Tuning a minibinder against a SAP domain-containing protein

The target, a SAP domain-containing protein from Pseudonocardiaceae (or possibly one domain of it), had this sequence: MPEFEHIASGRRMTASGAEVEAAYEADGEWQRVQEPVKLTPKQQLQADAVALGLETEGTADELKARIGERLAVLREQAAELDIDGEDLSTVELAAAVDAALAK

The starting design was a 68-residue minibinder: SDEALLSPREREVVRRFADFLIRQRRLGYKLTEEQMRELFLRHLRRRGMSGVAGPASRMMMRIVRRAQ

Co-folded model of the target and the binder:
Amino acid sequence: MPEFEHIASGRRMTASGAEVEAAYEADGEWQRVQEPVKLTPKQQLQADAVALGLETEGTADELKARIGERLAVLREQAAELDIDGEDLSTVELAAAVDAALAK
Amino acid sequence: SDEALLSPREREVVRRFADFLIRQRRLGYKLTEEQMRELFLRHLRRRGMSGVAGPASRMMMRIVRRAQ
Repeated sequence: MPEFEHIASGRRMTASGAEVEAAYEADGEWQRVQEPVKLTPKQQLQADAVALGLETEGTADELKARIGERLAVLREQAAELDIDGEDLSTVELAAAVDAALAK
Repeated sequence: SDEALLSPREREVVRRFADFLIRQRRLGYKLTEEQMRELFLRHLRRRGMSGVAGPASRMMMRIVRRAQ
């Protein structure tokens, strides 16, 4: 099903029928989202780094190492603090750990 | 001594958690002694060790203070 993005806000909506799709296409405040472009491996690493609050500069190898170090710390912190991260995103886990350690 | 009031397993739990707190300070977390005690007491509660909380907490804090 096609997606439309509100130009000013970036909010996305899915058109669940031809009439709804036509309404979005006629609306000058919305535009059709093209099929998602897959990120390159390095772009994915940069997105992961942003999600963890990390610097995005450097080679892919430097990004992998930086992300891996942050995740290792988070996993140790969660284990020692008895935080159940099973249903938490990486961002949610980091927030829970920081709140438990009063950061 | 507080250490003599703890079994070898209990002493290991204390040392492991003290080392964890020292690592968090090295990472930049600003933990007061009260915060460290509260985190440790929760840890002991989850492990069923509330009965040794007094001596265990005192031992934990001595290890942390010596590392400062």

The site lay near the target's C-terminus. One helix supplied R70, V73, E76, Q77, A79, E80 and L81, a loop added D82 and I83, and another helix ran through V97, D98, A100, L101 and A102 before ending in K103. Acidic side chains thus surrounded a small hydrophobic patch at L81 and L101. The binder faced it with its first two helices and the loop between them. Every binder residue named here is numbered below 70, and every target residue 70 or above.

All structures and binding outcomes were predicted from models of the complex, and none was measured. Each mutant was made from, and compared with, the best design so far, called the parent sequence.

The first mutant combined F20→L, Q24→E and R46→K. In the binder's first helix, F20 had rested against the target's Q77, E80 and L81, while Q24 hydrogen-bonded to Q77 and touched L101. R46, in the second helix, lay against D82. The mutant was a far poorer predicted binder, with no reliable placement on the target. A smaller side chain at 20 or a new negative charge near an acidic surface could have been responsible, but the effects could not be separated.

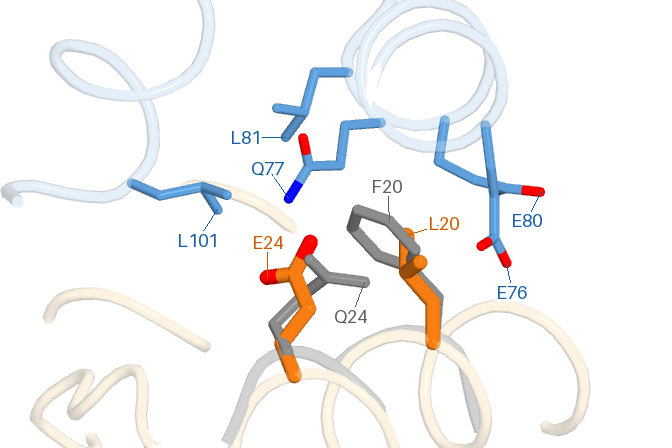
F20→L and Q24→E overlaid on the parent's pose near target Q77, E80, L81 and L101, with old side chains gray, new ones orange and target residues blue. Here and below, any dashes link polar atoms that lie close in one sampled model; only those that persist from model to model count as bonds in the text.

H43→K changed a second-helix residue that hydrogen-bonded to the backbone of the target's E80. Predicted binding was improved. The lysine kept that bond and added salt bridges to E80 and D82. Histidine is mostly uncharged at neutral pH, so a full positive charge on a longer, flexible side chain probably suited these acids better. This mutant became the parent sequence.

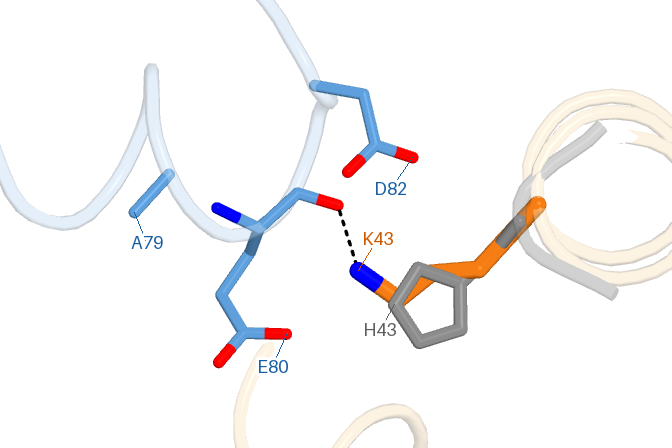
H43→K beside target A79, E80 and D82.

R16→L, F20→T and Q24→Y came together in the first helix. R16 had formed a salt bridge with the target's E80, F20 covered Q77, E80 and L81, and Q24 bonded to Q77. The combination was predicted to destabilize the complex severely, and no convincing pose emerged. It removed a charge, an aromatic ring and an amide at once, any of which might have mattered.

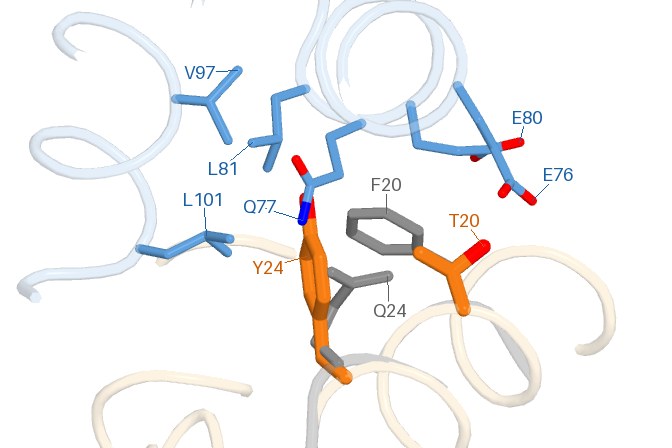
F20→T and Q24→Y overlaid on the parent's pose near target Q77, E80, L81 and L101.

R25→M altered a first-helix residue with no consistent contact with the target. Predicted binding was essentially unchanged. Methionine made no lasting contact either, suggesting that this position lay outside the interface, and the parent sequence kept its arginine.

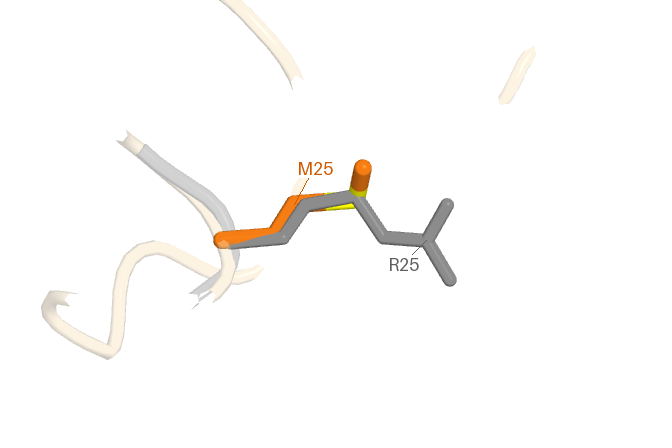
R25→M, with no target residue close enough to be drawn.

The next mutant carried F20→H, L27→F and Y29→R. Besides the ring of F20, this replaced L27, which only grazed the target's V73 and Q77, and the loop residue Y29, which hydrogen-bonded to D98 and lay against L101 and K103. It was expected to reduce affinity sharply, and the model could not place it with confidence. Trading both aromatic residues for more polar ones may have left the hydrophobic patch poorly covered.

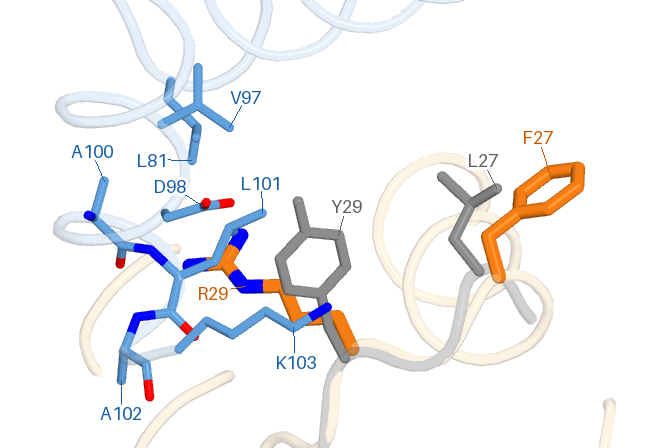
Y29→R and L27→F overlaid on the parent's pose near target V97, D98, L101 and K103.

R16→Q, L39→E and K43→P replaced the binder's salt bridges to E80 and D82, along with a second-helix leucine that sat against the target's L81. This was a much poorer predicted binder, again without a dependable pose. Each change was plausibly costly: glutamine has no charge, glutamate put an acid against a hydrophobic side chain, and proline tends to break helices.

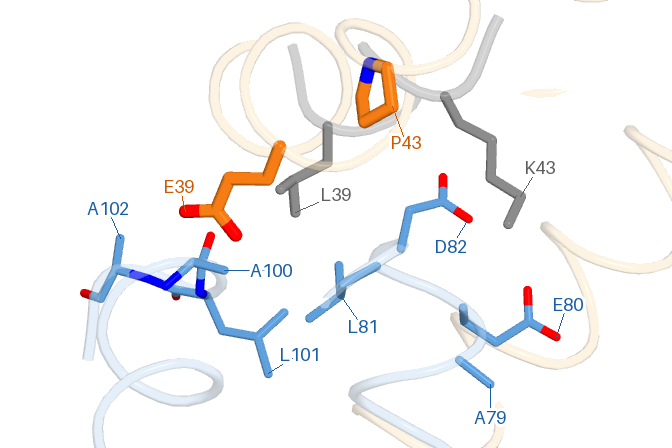
K43→P and L39→E overlaid on the parent's pose near target E80, L81 and D82.

F17→P changed a first-helix residue that only brushed the target's E80. It was predicted to be very harmful. The proline made no stable contact, but so small a loss hardly explained the result. More likely, proline, which lacks a backbone hydrogen-bond donor, disturbed the helix carrying R16 and F20.

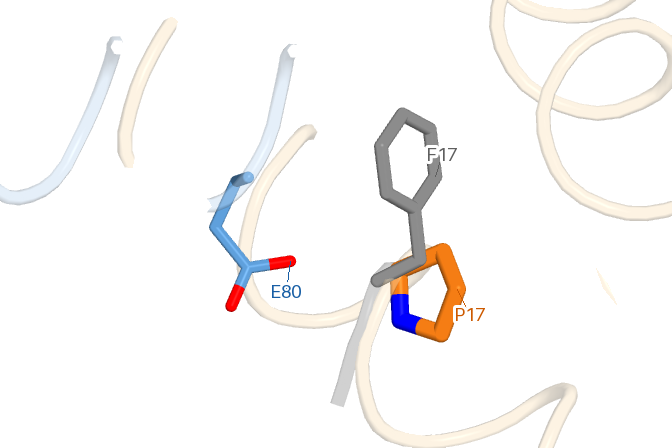
F17→P near target E80.

K43→T replaced the lysine that paired with the target's E80 and D82. Predicted binding was reduced. Threonine made only glancing contact with E80, and elsewhere Y29 lost touch with K103. The new side chain was presumably too short, and too lacking in charge, to engage the acids.

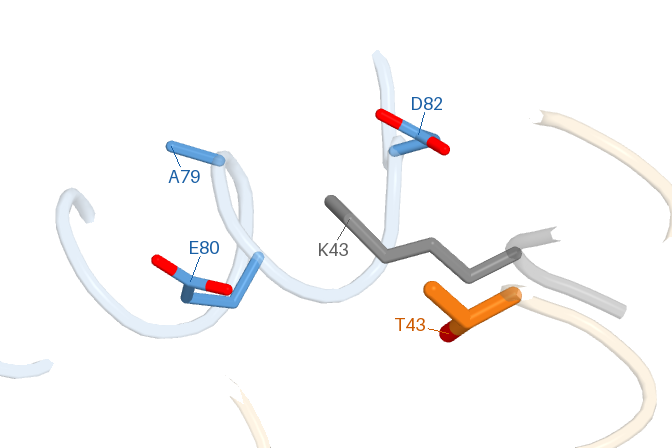
K43→T beside target A79, E80 and D82.

Y29→R, Q35→R and L39→I spanned the loop and second helix. Y29 had contacted the target's D98, L101 and K103, Q35 had skimmed A102, and L39 had rested on L81. Together they were predicted to destabilize the complex. R29 formed a salt bridge with D98 and still touched L101, but came close to the like charge of the target's R70. R35 bonded to the backbone of A100 and A102, I39 lay against L101 instead of L81, and F17 settled onto E80, while R23 lost its salt bridge with E76. The repulsion and lost contacts may have outweighed the gains.

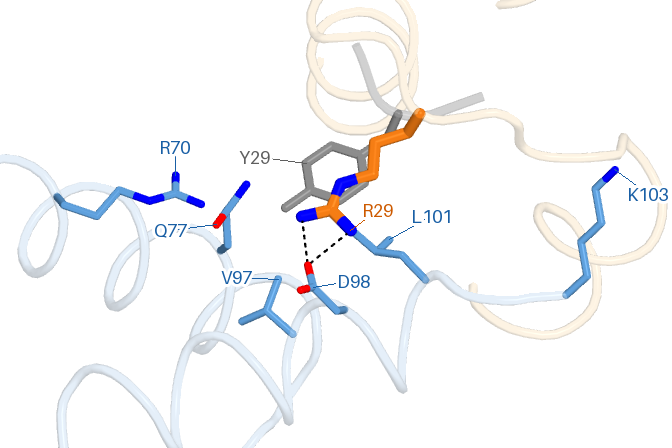
Y29→R among target R70, D98, L101 and K103.

K43→L put a hydrophobic residue in place of the lysine bridging E80 and D82. The result was a poorer predicted binder. Leucine held no steady contact with the target. Since lysine had also outperformed histidine and threonine, a positive charge with some reach seemed to be what position 43 needed.

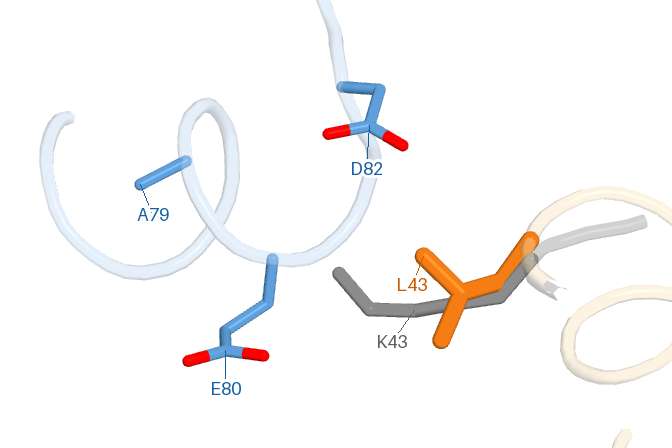
K43→L beside target A79, E80 and D82.

R23→K exchanged one basic residue for another in the first helix, where R23 formed a salt bridge with the target's E76. The mutation was predicted to be harmless, though no real gain. Lysine made the same bridge, so the charge apparently mattered more than the group carrying it. The parent sequence stayed as it was.

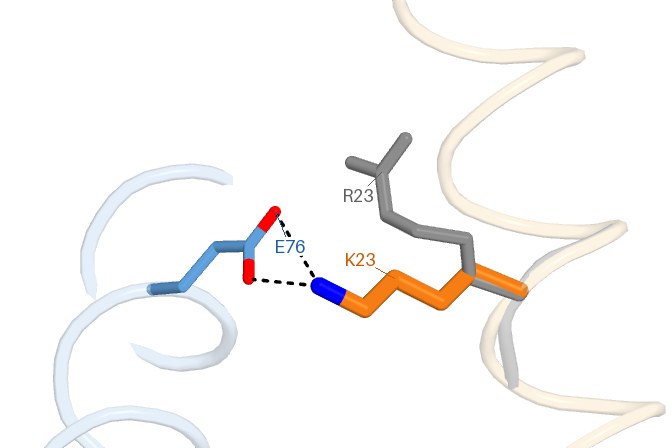
R23→K beside target E76.

R16→Y replaced the arginine that lay along the target's E80 and paired with its charge. It was expected to reduce affinity. Tyrosine found no lasting contact, and Y29 no longer touched K103. A large polar ring was evidently no substitute for the salt bridge.

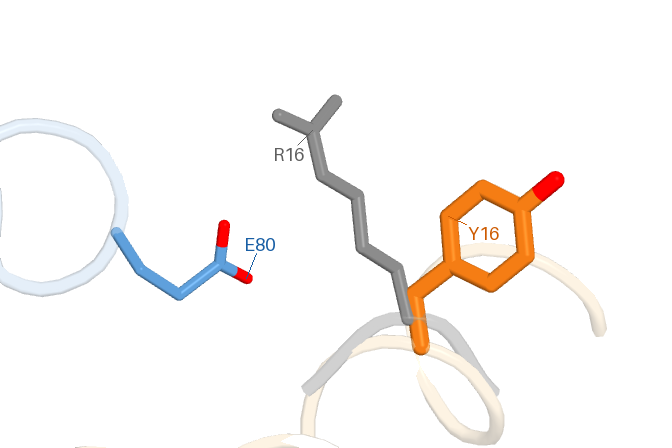
R16→Y near target E80.

R16→L changed the same partner of E80, this time to a purely hydrophobic side chain. Predicted binding was greatly reduced, and the binder had no trustworthy pose. Both single mutations at 16 removed the positive charge, which probably accounted for their shared direction, but the contacts did not explain why leucine fared worse than tyrosine.

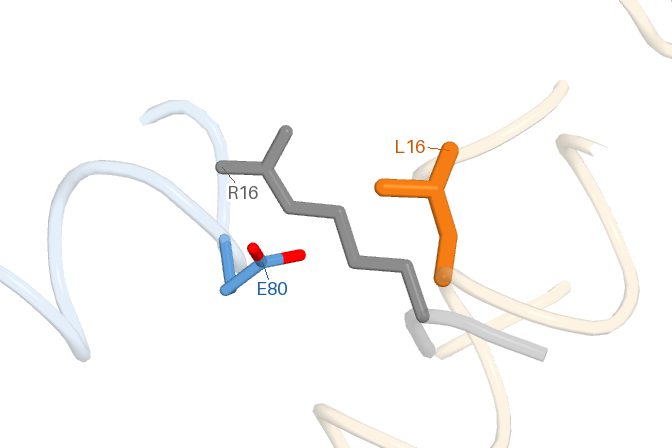
R16→L overlaid on the parent's pose near target E80.

L31→T changed a loop residue that lay against the target's L101. It was predicted to stabilize the complex. Threonine still touched L101 and now hydrogen-bonded to its backbone through both side chain and main chain, although Q24 stopped packing against Q77. The last turn of a helix exposes unpaired carbonyl groups, and a small hydroxyl-bearing residue was probably well suited to reach them. The mutation was carried into the parent sequence.

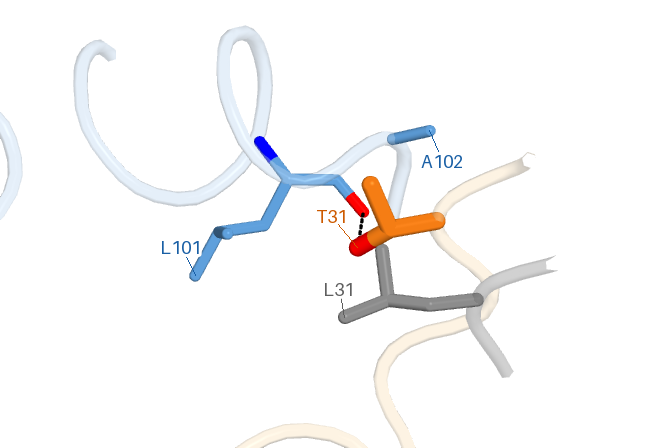
L31→T beside target L101 and A102.

Q35→N, F40→L and R46→N all fell in the second helix. Q35 had barely reached the target's A102, F40 had no regular target contact, and R46 formed a salt bridge with D82. This mutant was a better predicted binder. N35 hydrogen-bonded to the backbone of A100 and lay against K103, N46 hydrogen-bonded to D82, and L40 stayed out of the interface. Elsewhere, T32 gained a main-chain bond with K103 and F17 met L81, while Y29 left K103. A closer fit around the target's C-terminus may have helped, but no single mutation could be credited. All three entered the parent sequence.

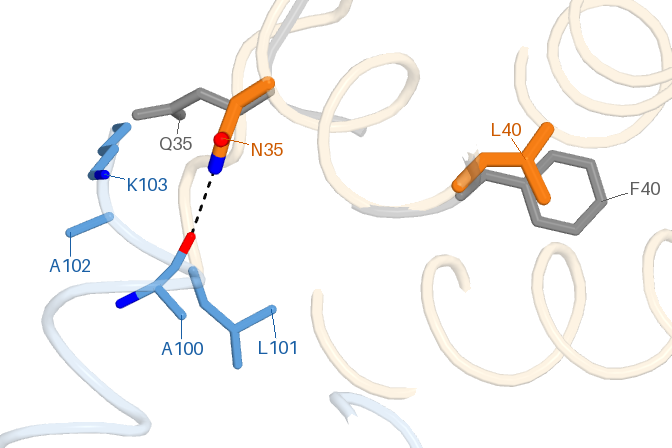
Q35→N and F40→L with target A100, L101, A102 and K103.

F20→K put a positive charge in place of the ring resting on the target's Q77, E80 and L81. The mutation was predicted to be highly harmful and left no credible pose. Although E80 offered an opposite charge, this position apparently needed a broad nonpolar surface that lysine could not supply.

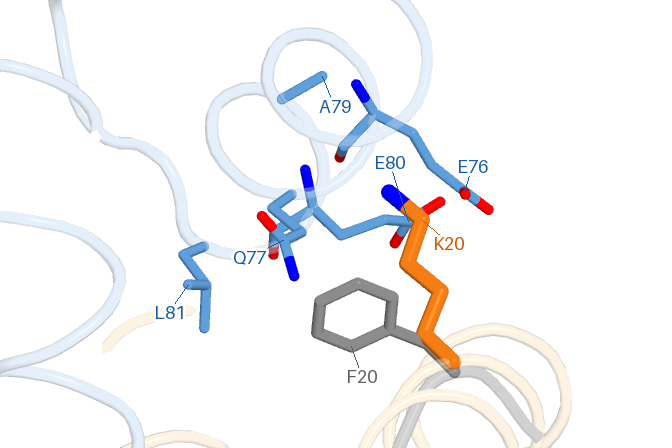
F20→K overlaid on the parent's pose near target E76, Q77, E80 and L81.

F20→Y, L27→K and L39→M changed the two binder residues flanking the target's L81, at 20 and 39, and the leucine that grazed V73 and Q77. Predicted binding fell steeply, and the placement was uncertain. Tyrosine and methionine are usually mild substitutes for these residues, so the packing around L81 may have been exacting, though the new lysine could also have been at fault.

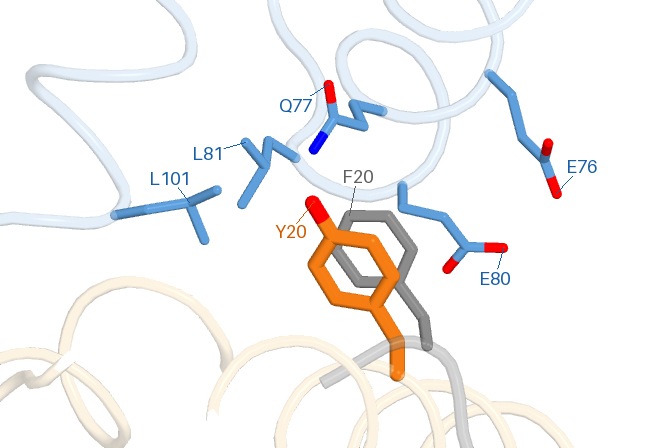
F20→Y near target Q77, E80, L81 and L101.

N35→Y, R42→H and N46→Y replaced second-helix hydrogen bonders: N35 to the backbone of the target's A100, R42 to the backbone of D82, and N46 to D82 itself. The set was expected to reduce affinity greatly, and the model settled on no firm pose. Bulky, rigid rings may have been unable to reproduce those bonds.

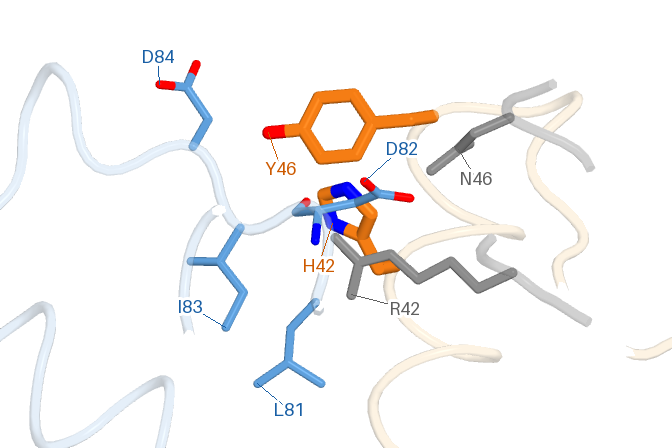
R42→H and N46→Y overlaid on the parent's pose near target L81, D82, I83 and D84.

L27→F, R42→V and R47→Y changed the leucine at the edge of V73 and Q77, the arginine bonded to the backbone of the target's D82, and another arginine that formed a salt bridge with D82. The mutant was a poorer predicted binder. F27 and Y47 made no consistent contact, and V42 scarcely reached D82. R16 also stopped packing against E80, and Y29 lost a hydrogen bond to Q77. Removing positive charge from around D82 was a likely, though unisolated, cause.

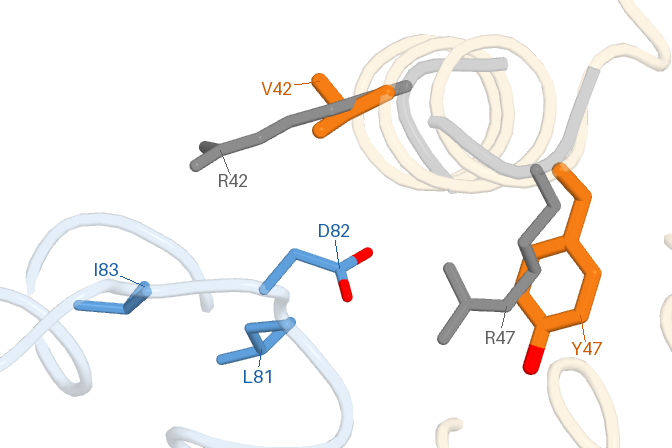
R42→V and R47→Y near target L81, D82 and I83.

The best design carried L31→T, Q35→N, F40→L, H43→K and R46→N. It was a far better predicted binder than the starting design, with a confidently modeled interface.

Its sequence was: SDEALLSPREREVVRRFADFLIRQRRLGYKTTEENMRELLLRKLRNRGMSGVAGPASRMMMRIVRRAQ

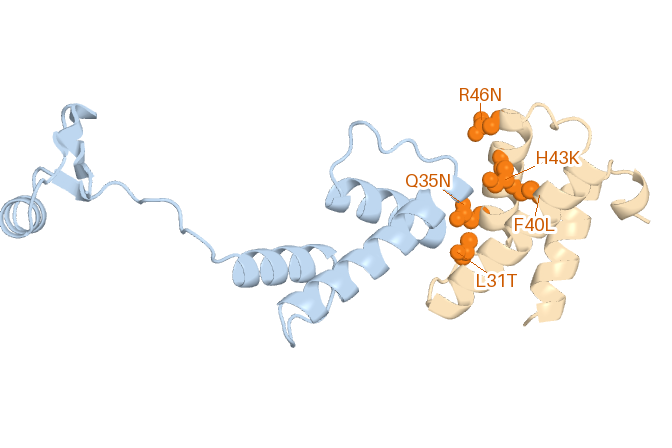
The final complex, with the target pale blue, the binder pale orange and the side chains that differ from the start as orange spheres.

The predictions favored a hydrophobic center bordered by positive charge. At the center, the binder's F20 covered the target's Q77, E80 and L81, with F17 and L39 also against L81, and every mutant that replaced F20 was a far poorer predicted binder. Around it, the acids called for long basic side chains: R16 for E80, K43 for E80 and D82, and arginine or lysine at 23 for E76. R42, N46 and R47 also engaged D82, while Q24 and Y29 bonded to Q77 and, for Y29, D98, though these were only ever changed alongside other residues. At the target's C-terminus, the models favored small polar residues that could bond to exposed backbone, most clearly T31, accompanied by T32 and N35.

The predictions argued against uncharged replacements at 16 or 43, the loss of phenylalanine at 20, and proline within the contacting helices. More tentatively, they disfavored new acids facing the site, bulky rings in place of the second helix's hydrogen bonders, and a positive charge at 29, close to the target's R70.